The surface this nanobody covers is a patchwork of strands, loops and short helices, with hydrophobic side chains set among polar and charged ones. It belongs to a 1,4-alpha-glucan branching enzyme from Bacteroidota, and the sequence may represent just one domain. All structures and binding effects described here are computed, not measured.

The target: METSKQTSNHQQIKQWAEERNGVPTRIKGTGNSTSDGVLRIHFPEHSNADDFEEISWDDFFETFDDKNLNFLYQDEKEDGETSTFHKFVNKD

The starting nanobody: QVQLVESGGGLVQAGGSLRLSCAASGFTNEILVMHWYRQAPGKEREWVAAIIVEIDYTHYADSVKGRFTISRDNAKNTVYLQMNSLKPEDTAVYYCNVIELLNPNRIGKYWGQGTQVTVSA

The predicted pose of the binder on its target:
């Protein structure tokens, strides 16, 4: 049973997100300078959340690399339906 | 109910140190970020430091880098700001701010009441 994977590959992350209508965001109101808050992939067709600021993939991956992150994700839920589960974790 | 309680403020001479604490309670969801902000009289509130909880990543405003250290106690949801080499321009009310992930599409933003820090020349 494969429930989660990790990657640092930018194109793989972008493809995973876009296949699910996800967009790269950061959380508004963090007030940070250029390192710019907490990254999330947001899936807006299911809600209209004002707390997420859409950013470019270039800006997303600049932050991702600067913070030395990996992307933890799932392709499918336990029942076989498409999953949107993801987290950002430290690279070992 | 969510509560944020700052402590540790006070009067200190320039060059001195203070340690601020922000005790967070009542959170039932994942905490994403813990912040310190400050506001001097007649100025806009400015960001000071942040810790991204999941990855223990810390970031600082240029004006405090090298002098202030943000940290947290994982067991207690408490964030600290160790302030060293204090200057009169550090005088302000310091606020704790917490960002909670309520659900995948909504966050909660919470502020403490603030604690006064006064640095005399």
């Amino acid at each position: 049973m494969e429930t989660s994977k990790q990657t640092s590959n930018h194109q793989q992350i972008k493809q995973w997100a876009e296949e699910r209508n996800g967009v790269p965001t950061r959380i508004k109101g963090t007030g940070n300078s250029t390192s710019d808050g907490v990254l999330r992939i947001h899936f807006p067709e299911h809600s209209n959340a004002d707390d997420f600021e859409e950013i470019s993939w270039d800006d997303f991956f600049e932050t991702f690399d600067d913070k030395n992150l990996n992307f933890l994700y799932q392709d499918e839920k336990e029942d076989g339906e498409t999953s949107t589960f993801h987290k950002f974790v430290n690279k070992d | 109910q969510v509560q944020l309680v700052e402590s540790g403020g006070g009067l200190v001479q320039a060059g001195g140190s203070l340690r601020l604490s922000c005790a967070a309670s009542g959170f039932t969801n994942e905490i994403l970020v813990m912040h310190w902000y400050r506001q001097a009289p007649g100025k806009e509130r400015e960001w000071v430091a942040a810790i991204i909880v999941e990855i223990d990543y810390t970031h600082y405003a240029d004006s405090v880098k090298g002098r202030f250290t943000i940290s947290r106690d994982n067991a207690k949801n408490t964030v600290y700001l160790q302030m060293n080499s204090l200057k009169p321009e550090d005088t302000a009310v310091y606020y704790c701010n917490v960002i909670e992930l309520l659900n995948p599409n909504r966050i909660g933003k919470y502020w403490g009441q603030g604690t006064q820090v006064t640095v005399s020349a």

Numbering is sequential along each chain and follows no antibody scheme. Each candidate makes substitutions in the working design, the best nanobody so far, and is compared with it.

## Leucine at 55

What does Ile55Leu do in CDR2? It is predicted to be harmless, with no gain, so isoleucine stays. Both isomers rest against the target's Leu69 and Val89 and make a backbone hydrogen bond to its Asn90. Leucine packs less against Asn90, apparently at little cost.

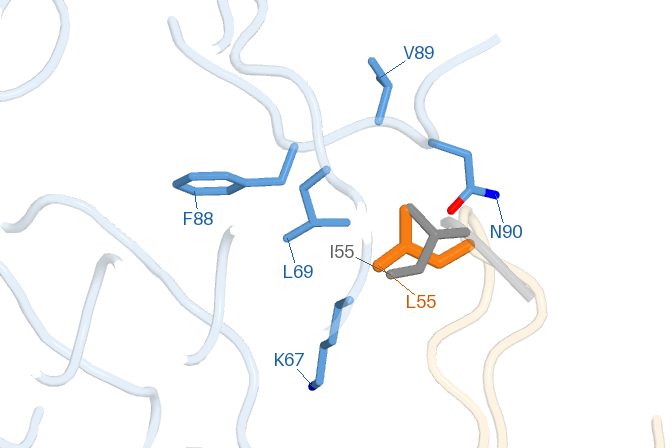
Ile55Leu near Leu69, Val89 and Asn90, with the old side chain gray, the new one orange and target residues blue. In every panel, a dashed line is a polar contact in that particular model; the text goes by what most predictions agree on, which may be fewer bonds.

## Glutamate at 55

How does Ile55Glu fare? Predicted binding is about the same, and the working design stands. Glutamate keeps touching the target's Leu69 and forms a salt bridge with its Lys67, but leaves Val89 and Asn90. The binder's Lys109 also loses its salt bridge. The new charge pair may offset these losses.

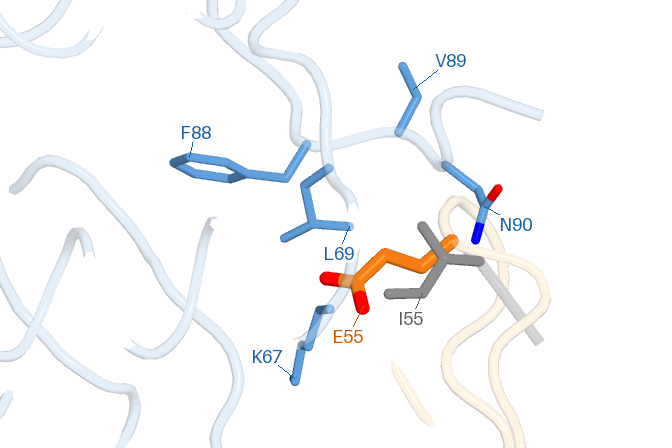
Ile55Glu beside the target's Lys67, Leu69, Val89 and Asn90.

## Phenylalanine at 33

What happens with Val33Phe in CDR1? It is predicted to impair binding and is dropped. Valine sits against the target's Val38, whereas phenylalanine yields no reliable model of the complex. The space may be too tight for a ring.

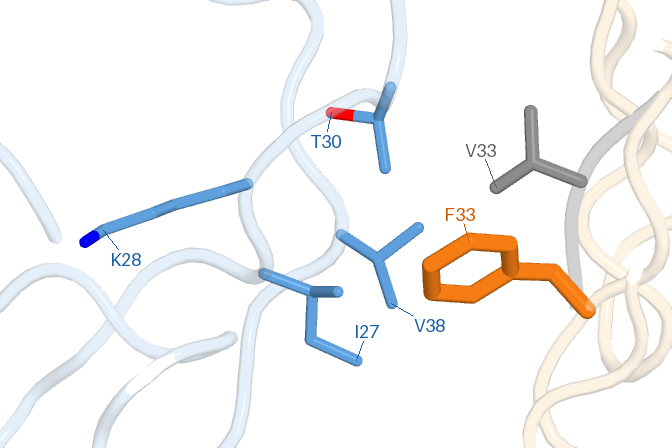
Val33Phe with the target's Ile27, Thr30 and Val38.

## Arginine at 109

What does Lys109Arg do in CDR3? It is predicted to improve binding greatly and enters the working design. Arginine keeps lysine's salt bridge with the target's Asp51 and adds a hydrogen bond to the backbone of its Lys28. The broad guanidinium group can serve two partners at once, which probably explains the gain. The binder's Glu54 also picks up contact with the target's Val89.

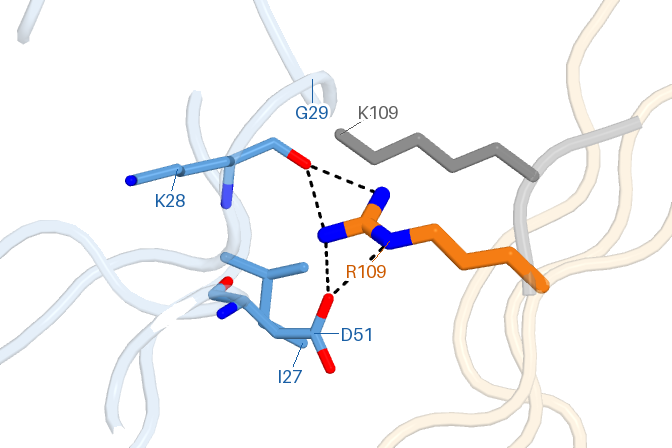
Lys109Arg near the target's Lys28 and Asp51.

## Positions 104, 105 and 107

How does CDR3 respond to Pro104Val/Asn105Ala/Ile107Val? The set is predicted to be very harmful and is discarded. Val104 reaches the target's His46, and Val107 holds isoleucine's contacts with its Ile27 and Asp51. Alanine, however, loses Asn105's hydrogen bonds to the target's Phe43 and Ser47, and the binder's Ile99 comes away from the target's Ile27. Those losses may matter, but no substitution can be blamed individually.

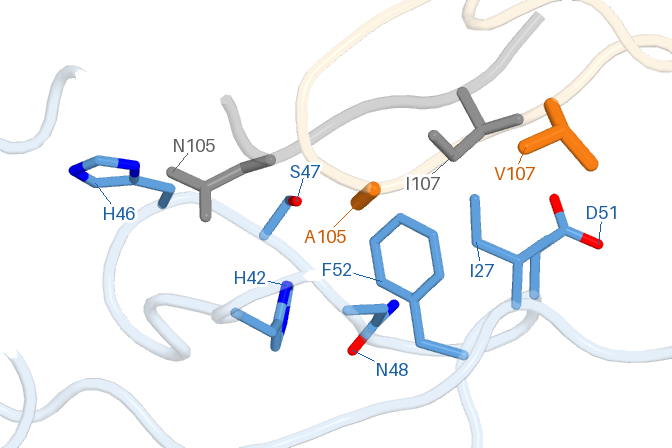
Asn105Ala and Ile107Val among the target's Ile27, His46, Ser47 and Asp51.

## Asparagine at 99

What about Ile99Asn in CDR3? The model predicts that it strongly impairs binding, so isoleucine remains. Ile99 lies against the target's Ile27, while asparagine only grazes its Thr30. New hydrogen bonds form elsewhere, yet they seem a poor exchange for two hydrophobic side chains shielding each other from water.

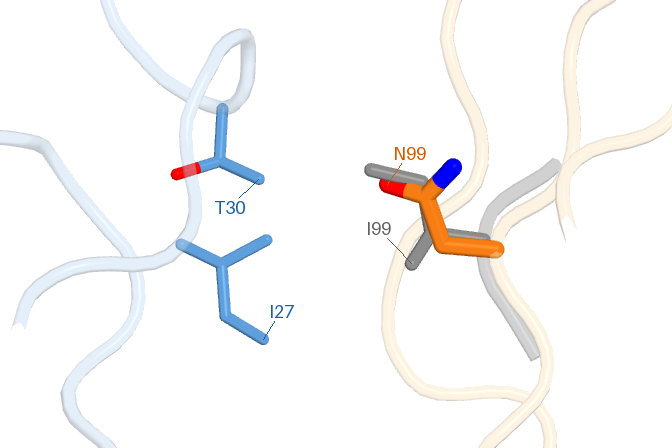
Ile99Asn with the target's Ile27 and Thr30.

## Positions 54, 57 and 105

What does Glu54Val/Tyr57Ser/Asn105Met do? It is predicted to be harmful and is set aside. Valine cannot make Glu54's salt bridge with the target's Lys87, and serine loses Tyr57's contact with its Lys67. Methionine gains the target's Thr84 but gives up the hydrogen bond to its Phe43. The binder's Ile55 also slips off the target's Leu69, Val89 and Asn90, so the cost could have several sources.

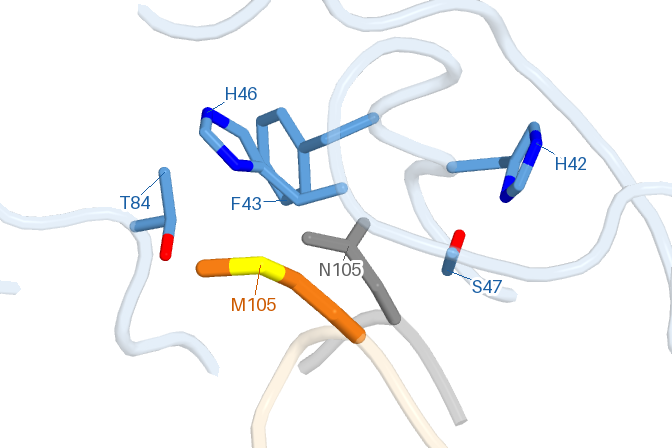
Asn105Met near the target's Phe43, His46, Ser47 and Thr84.

## Phenylalanine at 32

How does Leu32Phe fare in CDR1? It is predicted to be very harmful and is not kept. Leucine only brushes the target's Ile27, yet with phenylalanine the nanobody cannot be placed with confidence. The ring may crowd the interface or distort the loop, though the contacts cannot tell us.

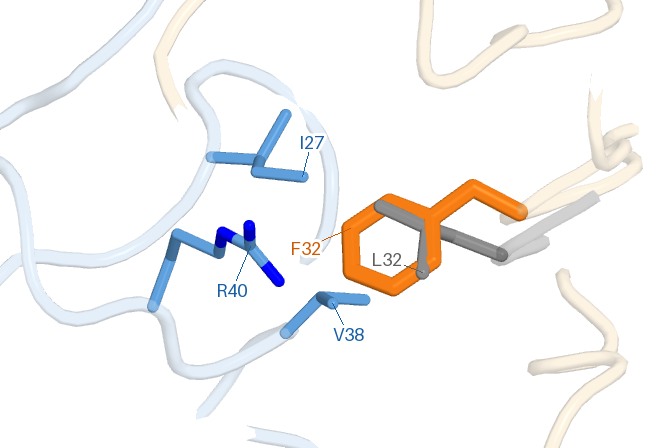
Leu32Phe near the target's Ile27, Val38 and Arg40.

## Threonine at 103

What happens with Asn103Thr in CDR3? It is predicted to be helpful and joins the working design. Neither residue touches the target consistently, so direct contacts do not explain the gain. Threonine's branched side chain might favor a useful loop shape.

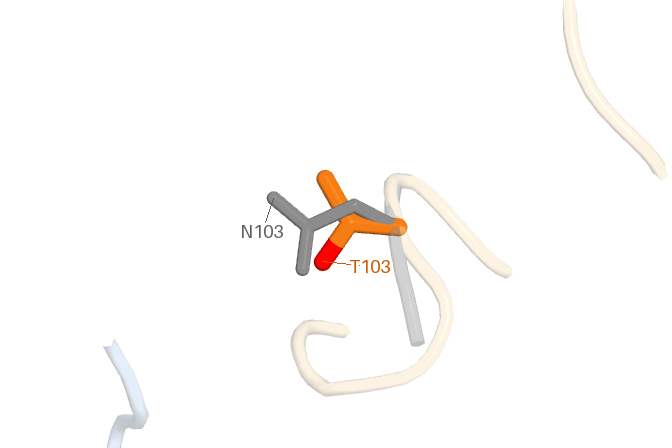
Asn103Thr, with no target residue close enough to draw.

## Positions 30, 104 and 105

What does Glu30Leu/Pro104Ala/Asn105Ser do? Together they are predicted to impair binding severely, and none is kept. In CDR1, leucine loses Glu30's salt bridge with the target's Lys87. Ala104 preserves proline's contacts with the target's Arg40 and Thr84, while Ser105 leaves its His42 for His46 and Ser47. Packing around the target's Ser33 also falls away. The lost charge pair is one plausible cause among several.

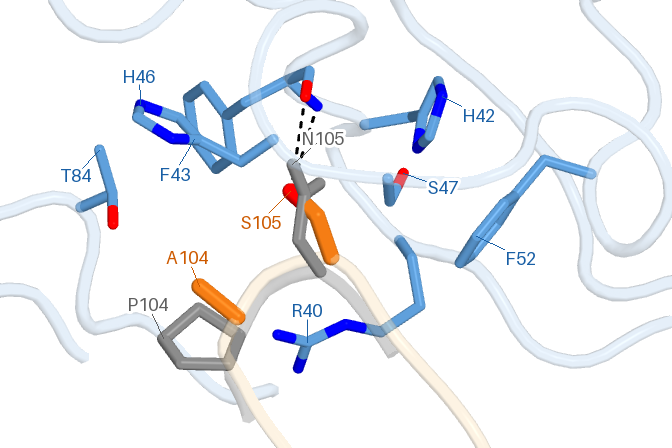
Asn105Ser and Pro104Ala near the target's Arg40, His42, His46, Ser47 and Thr84.

## Phenylalanine at 35

How does His35Phe fare in CDR1? It is predicted to be harmless but no better, so the working design is unchanged. Histidine hydrogen-bonds to the target's Ser33, and phenylalanine packs against that same residue. The hydrogen bond appears dispensable when another ring fills the space.

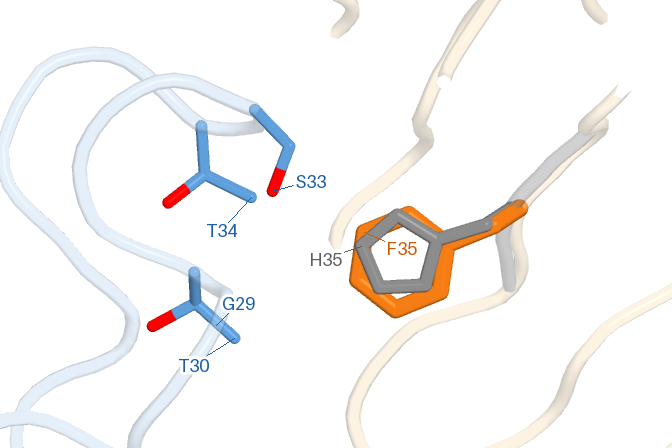
His35Phe beside the target's Thr30, Ser33 and Thr34.

## Positions 35, 106 and 108

What about His35Phe/Arg106Glu/Gly108Ala? This set is predicted to improve binding, and all three are carried forward. Phe35 again rests on the target's Ser33. In CDR3, Glu106 just skims the target's Ser47 and Phe52, where arginine had no lasting contact, and position 108 stays clear of the target. The binder's Asn105 gains hydrogen bonds to that same Ser47.

Since His35Phe alone makes little difference, the gain probably involves the CDR3 substitutions, perhaps through loop shape. Their separate roles are unknown.

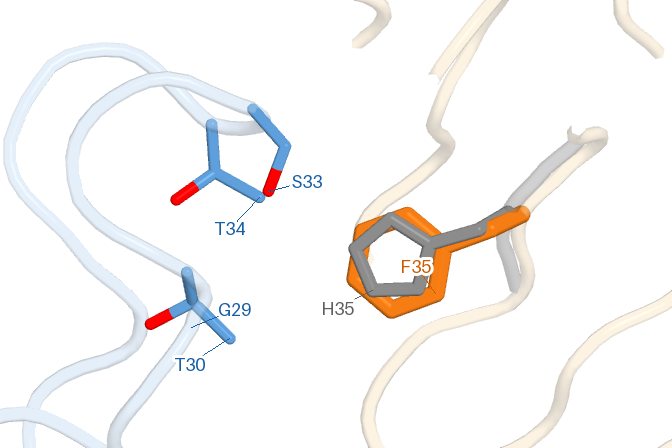
His35Phe with the target's Gly29, Thr30, Ser33 and Thr34.

## Histidine at 105

What does Asn105His do? Predicted binding barely changes, and asparagine stays. Histidine gives up hydrogen bonds to the target's His42 and Phe43, but keeps the backbone bond to its Ser47, leans on His46 and hydrogen-bonds to Thr84. This polar patch seems to offer alternative partners, and new CDR2 contacts may also compensate.

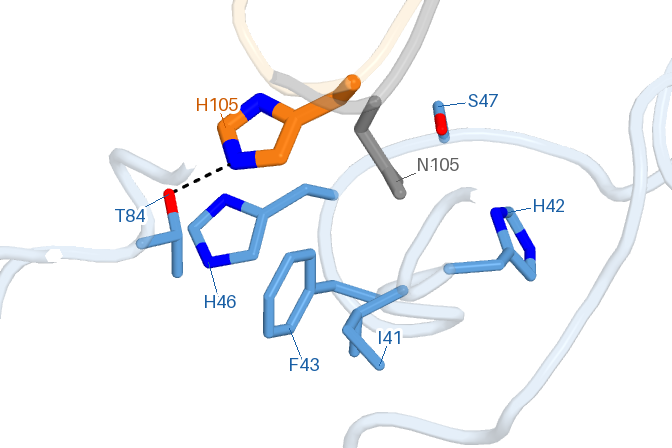
Asn105His among the target's His42, Phe43, His46, Ser47 and Thr84.

## Leucine at 35

How does Phe35Leu fare? It is predicted to be harmful, so phenylalanine remains. Leucine contacts the target's Thr30 instead of Ser33. The binder's Trp47 also leaves that serine, and its Ile52 and Tyr57 lose the target's Thr34. Given that histidine and phenylalanine perform alike, a flat ring may be what supports this target loop.

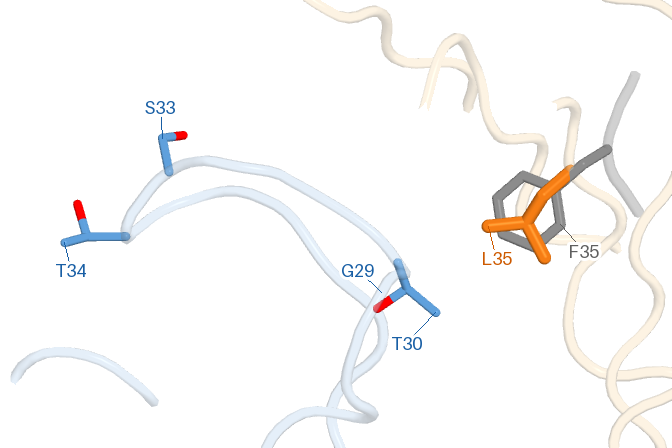
Phe35Leu near the target's Thr30, Ser33 and Thr34.

## Positions 55, 57 and 104

What happens with Ile55Leu/Tyr57Trp/Pro104Ala? The combination is predicted to be very harmful and is dropped. The nanobody shifts on the surface, losing packing against the target's Ser33 and Thr34. Leu55 leaves the target's Lys67, Trp57 reaches its Leu69 and Asn90, and Ala104 loses proline's backbone hydrogen bond to its Arg40. Ile55Leu was tolerated alone in the starting design, which casts suspicion on the other two without separating them.

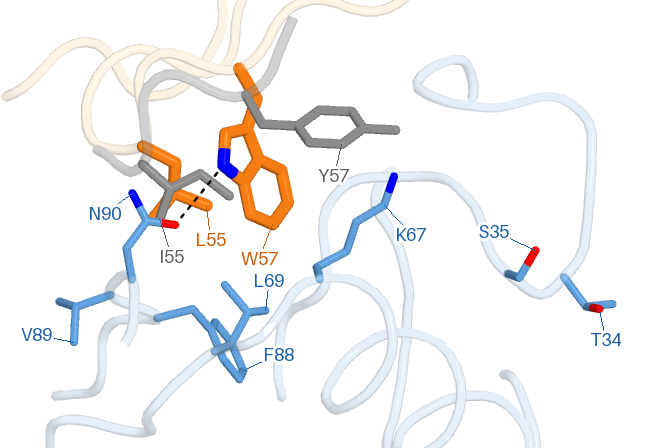
Ile55Leu and Tyr57Trp near the target's Thr34, Lys67, Leu69 and Asn90.

## Positions 50, 55 and 109

What does Ala50Tyr/Ile55Val/Arg109Lys do? It is predicted to impair binding sharply, and the working design stands. In CDR2, Tyr50 hydrogen-bonds to the backbone of the target's Thr30, but the binder's packing on the nearby Ser33 and Thr34 is disrupted. Val55 loses the backbone bond to the target's Asn90, and Lys109 the bond to its Lys28. Reversing the earlier arginine gain probably contributes, though the other substitutions may too.

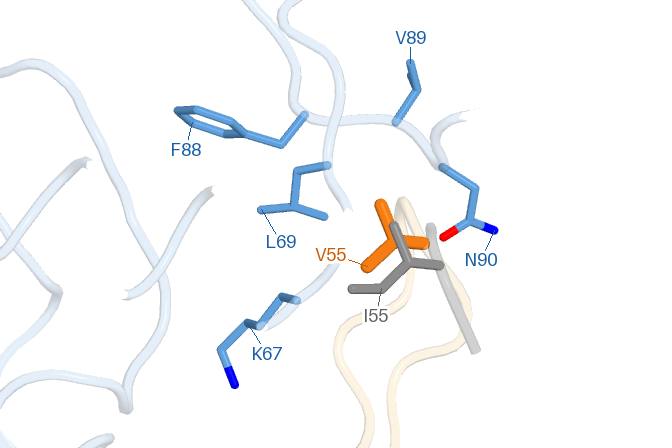
Ile55Val with the target's Lys67, Leu69, Val89 and Asn90.

## What this target wants

The best design carries His35Phe/Asn103Thr/Arg106Glu/Gly108Ala/Lys109Arg. Its interface is modelled with confidence, and it is predicted to bind far better than the starting nanobody.

Its sequence: QVQLVESGGGLVQAGGSLRLSCAASGFTNEILVMFWYRQAPGKEREWVAAIIVEIDYTHYADSVKGRFTISRDNAKNTVYLQMNSLKPEDTAVYYCNVIELLTPNEIARYWGQGTQVTVSA

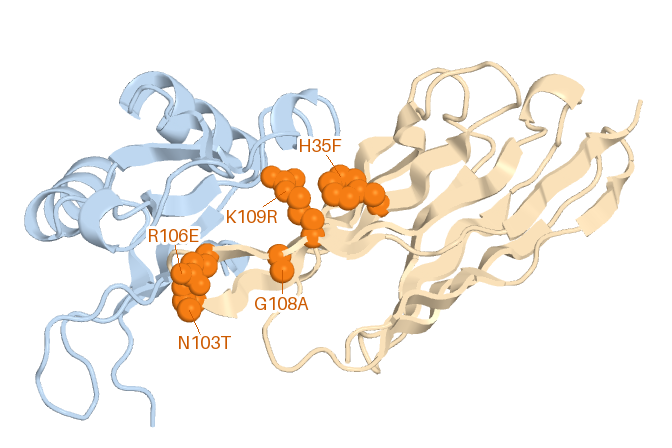
The whole complex, with the target pale blue, the binder pale orange and side chains that differ from the start as orange spheres.

The predictions most clearly favor two CDR3 features: arginine at 109, linking the target's Asp51 and Lys28 backbone, and a hydrophobic isoleucine at 99, against its Ile27. Binder position 105 accepts asparagine or histidine, both able to form hydrogen bonds. Thr103 is favored, as are Glu106 and Ala108 within their set, despite little direct contact.

In CDR1, the models prefer a ring at 35, facing the target's Ser33, and the existing valine at 33 and leucine at 32. In CDR2, position 55 covers the target's Leu69 and tolerates isoleucine, leucine or glutamate. The binder's Glu30 and Glu54 pair with the target's Lys87, its Tyr57 rests on the target's Thr34 and Lys67, and its Pro104 backbone bonds to the target's Arg40. These four look worth keeping, although they are only tested in combinations.

The predictions argue against phenylalanine at binder positions 32 and 33, leucine at 35, asparagine at 99 and lysine at 109. They also suggest caution with changes that pull the nanobody off the target's Ser33 and Thr34, even when new hydrogen bonds appear elsewhere.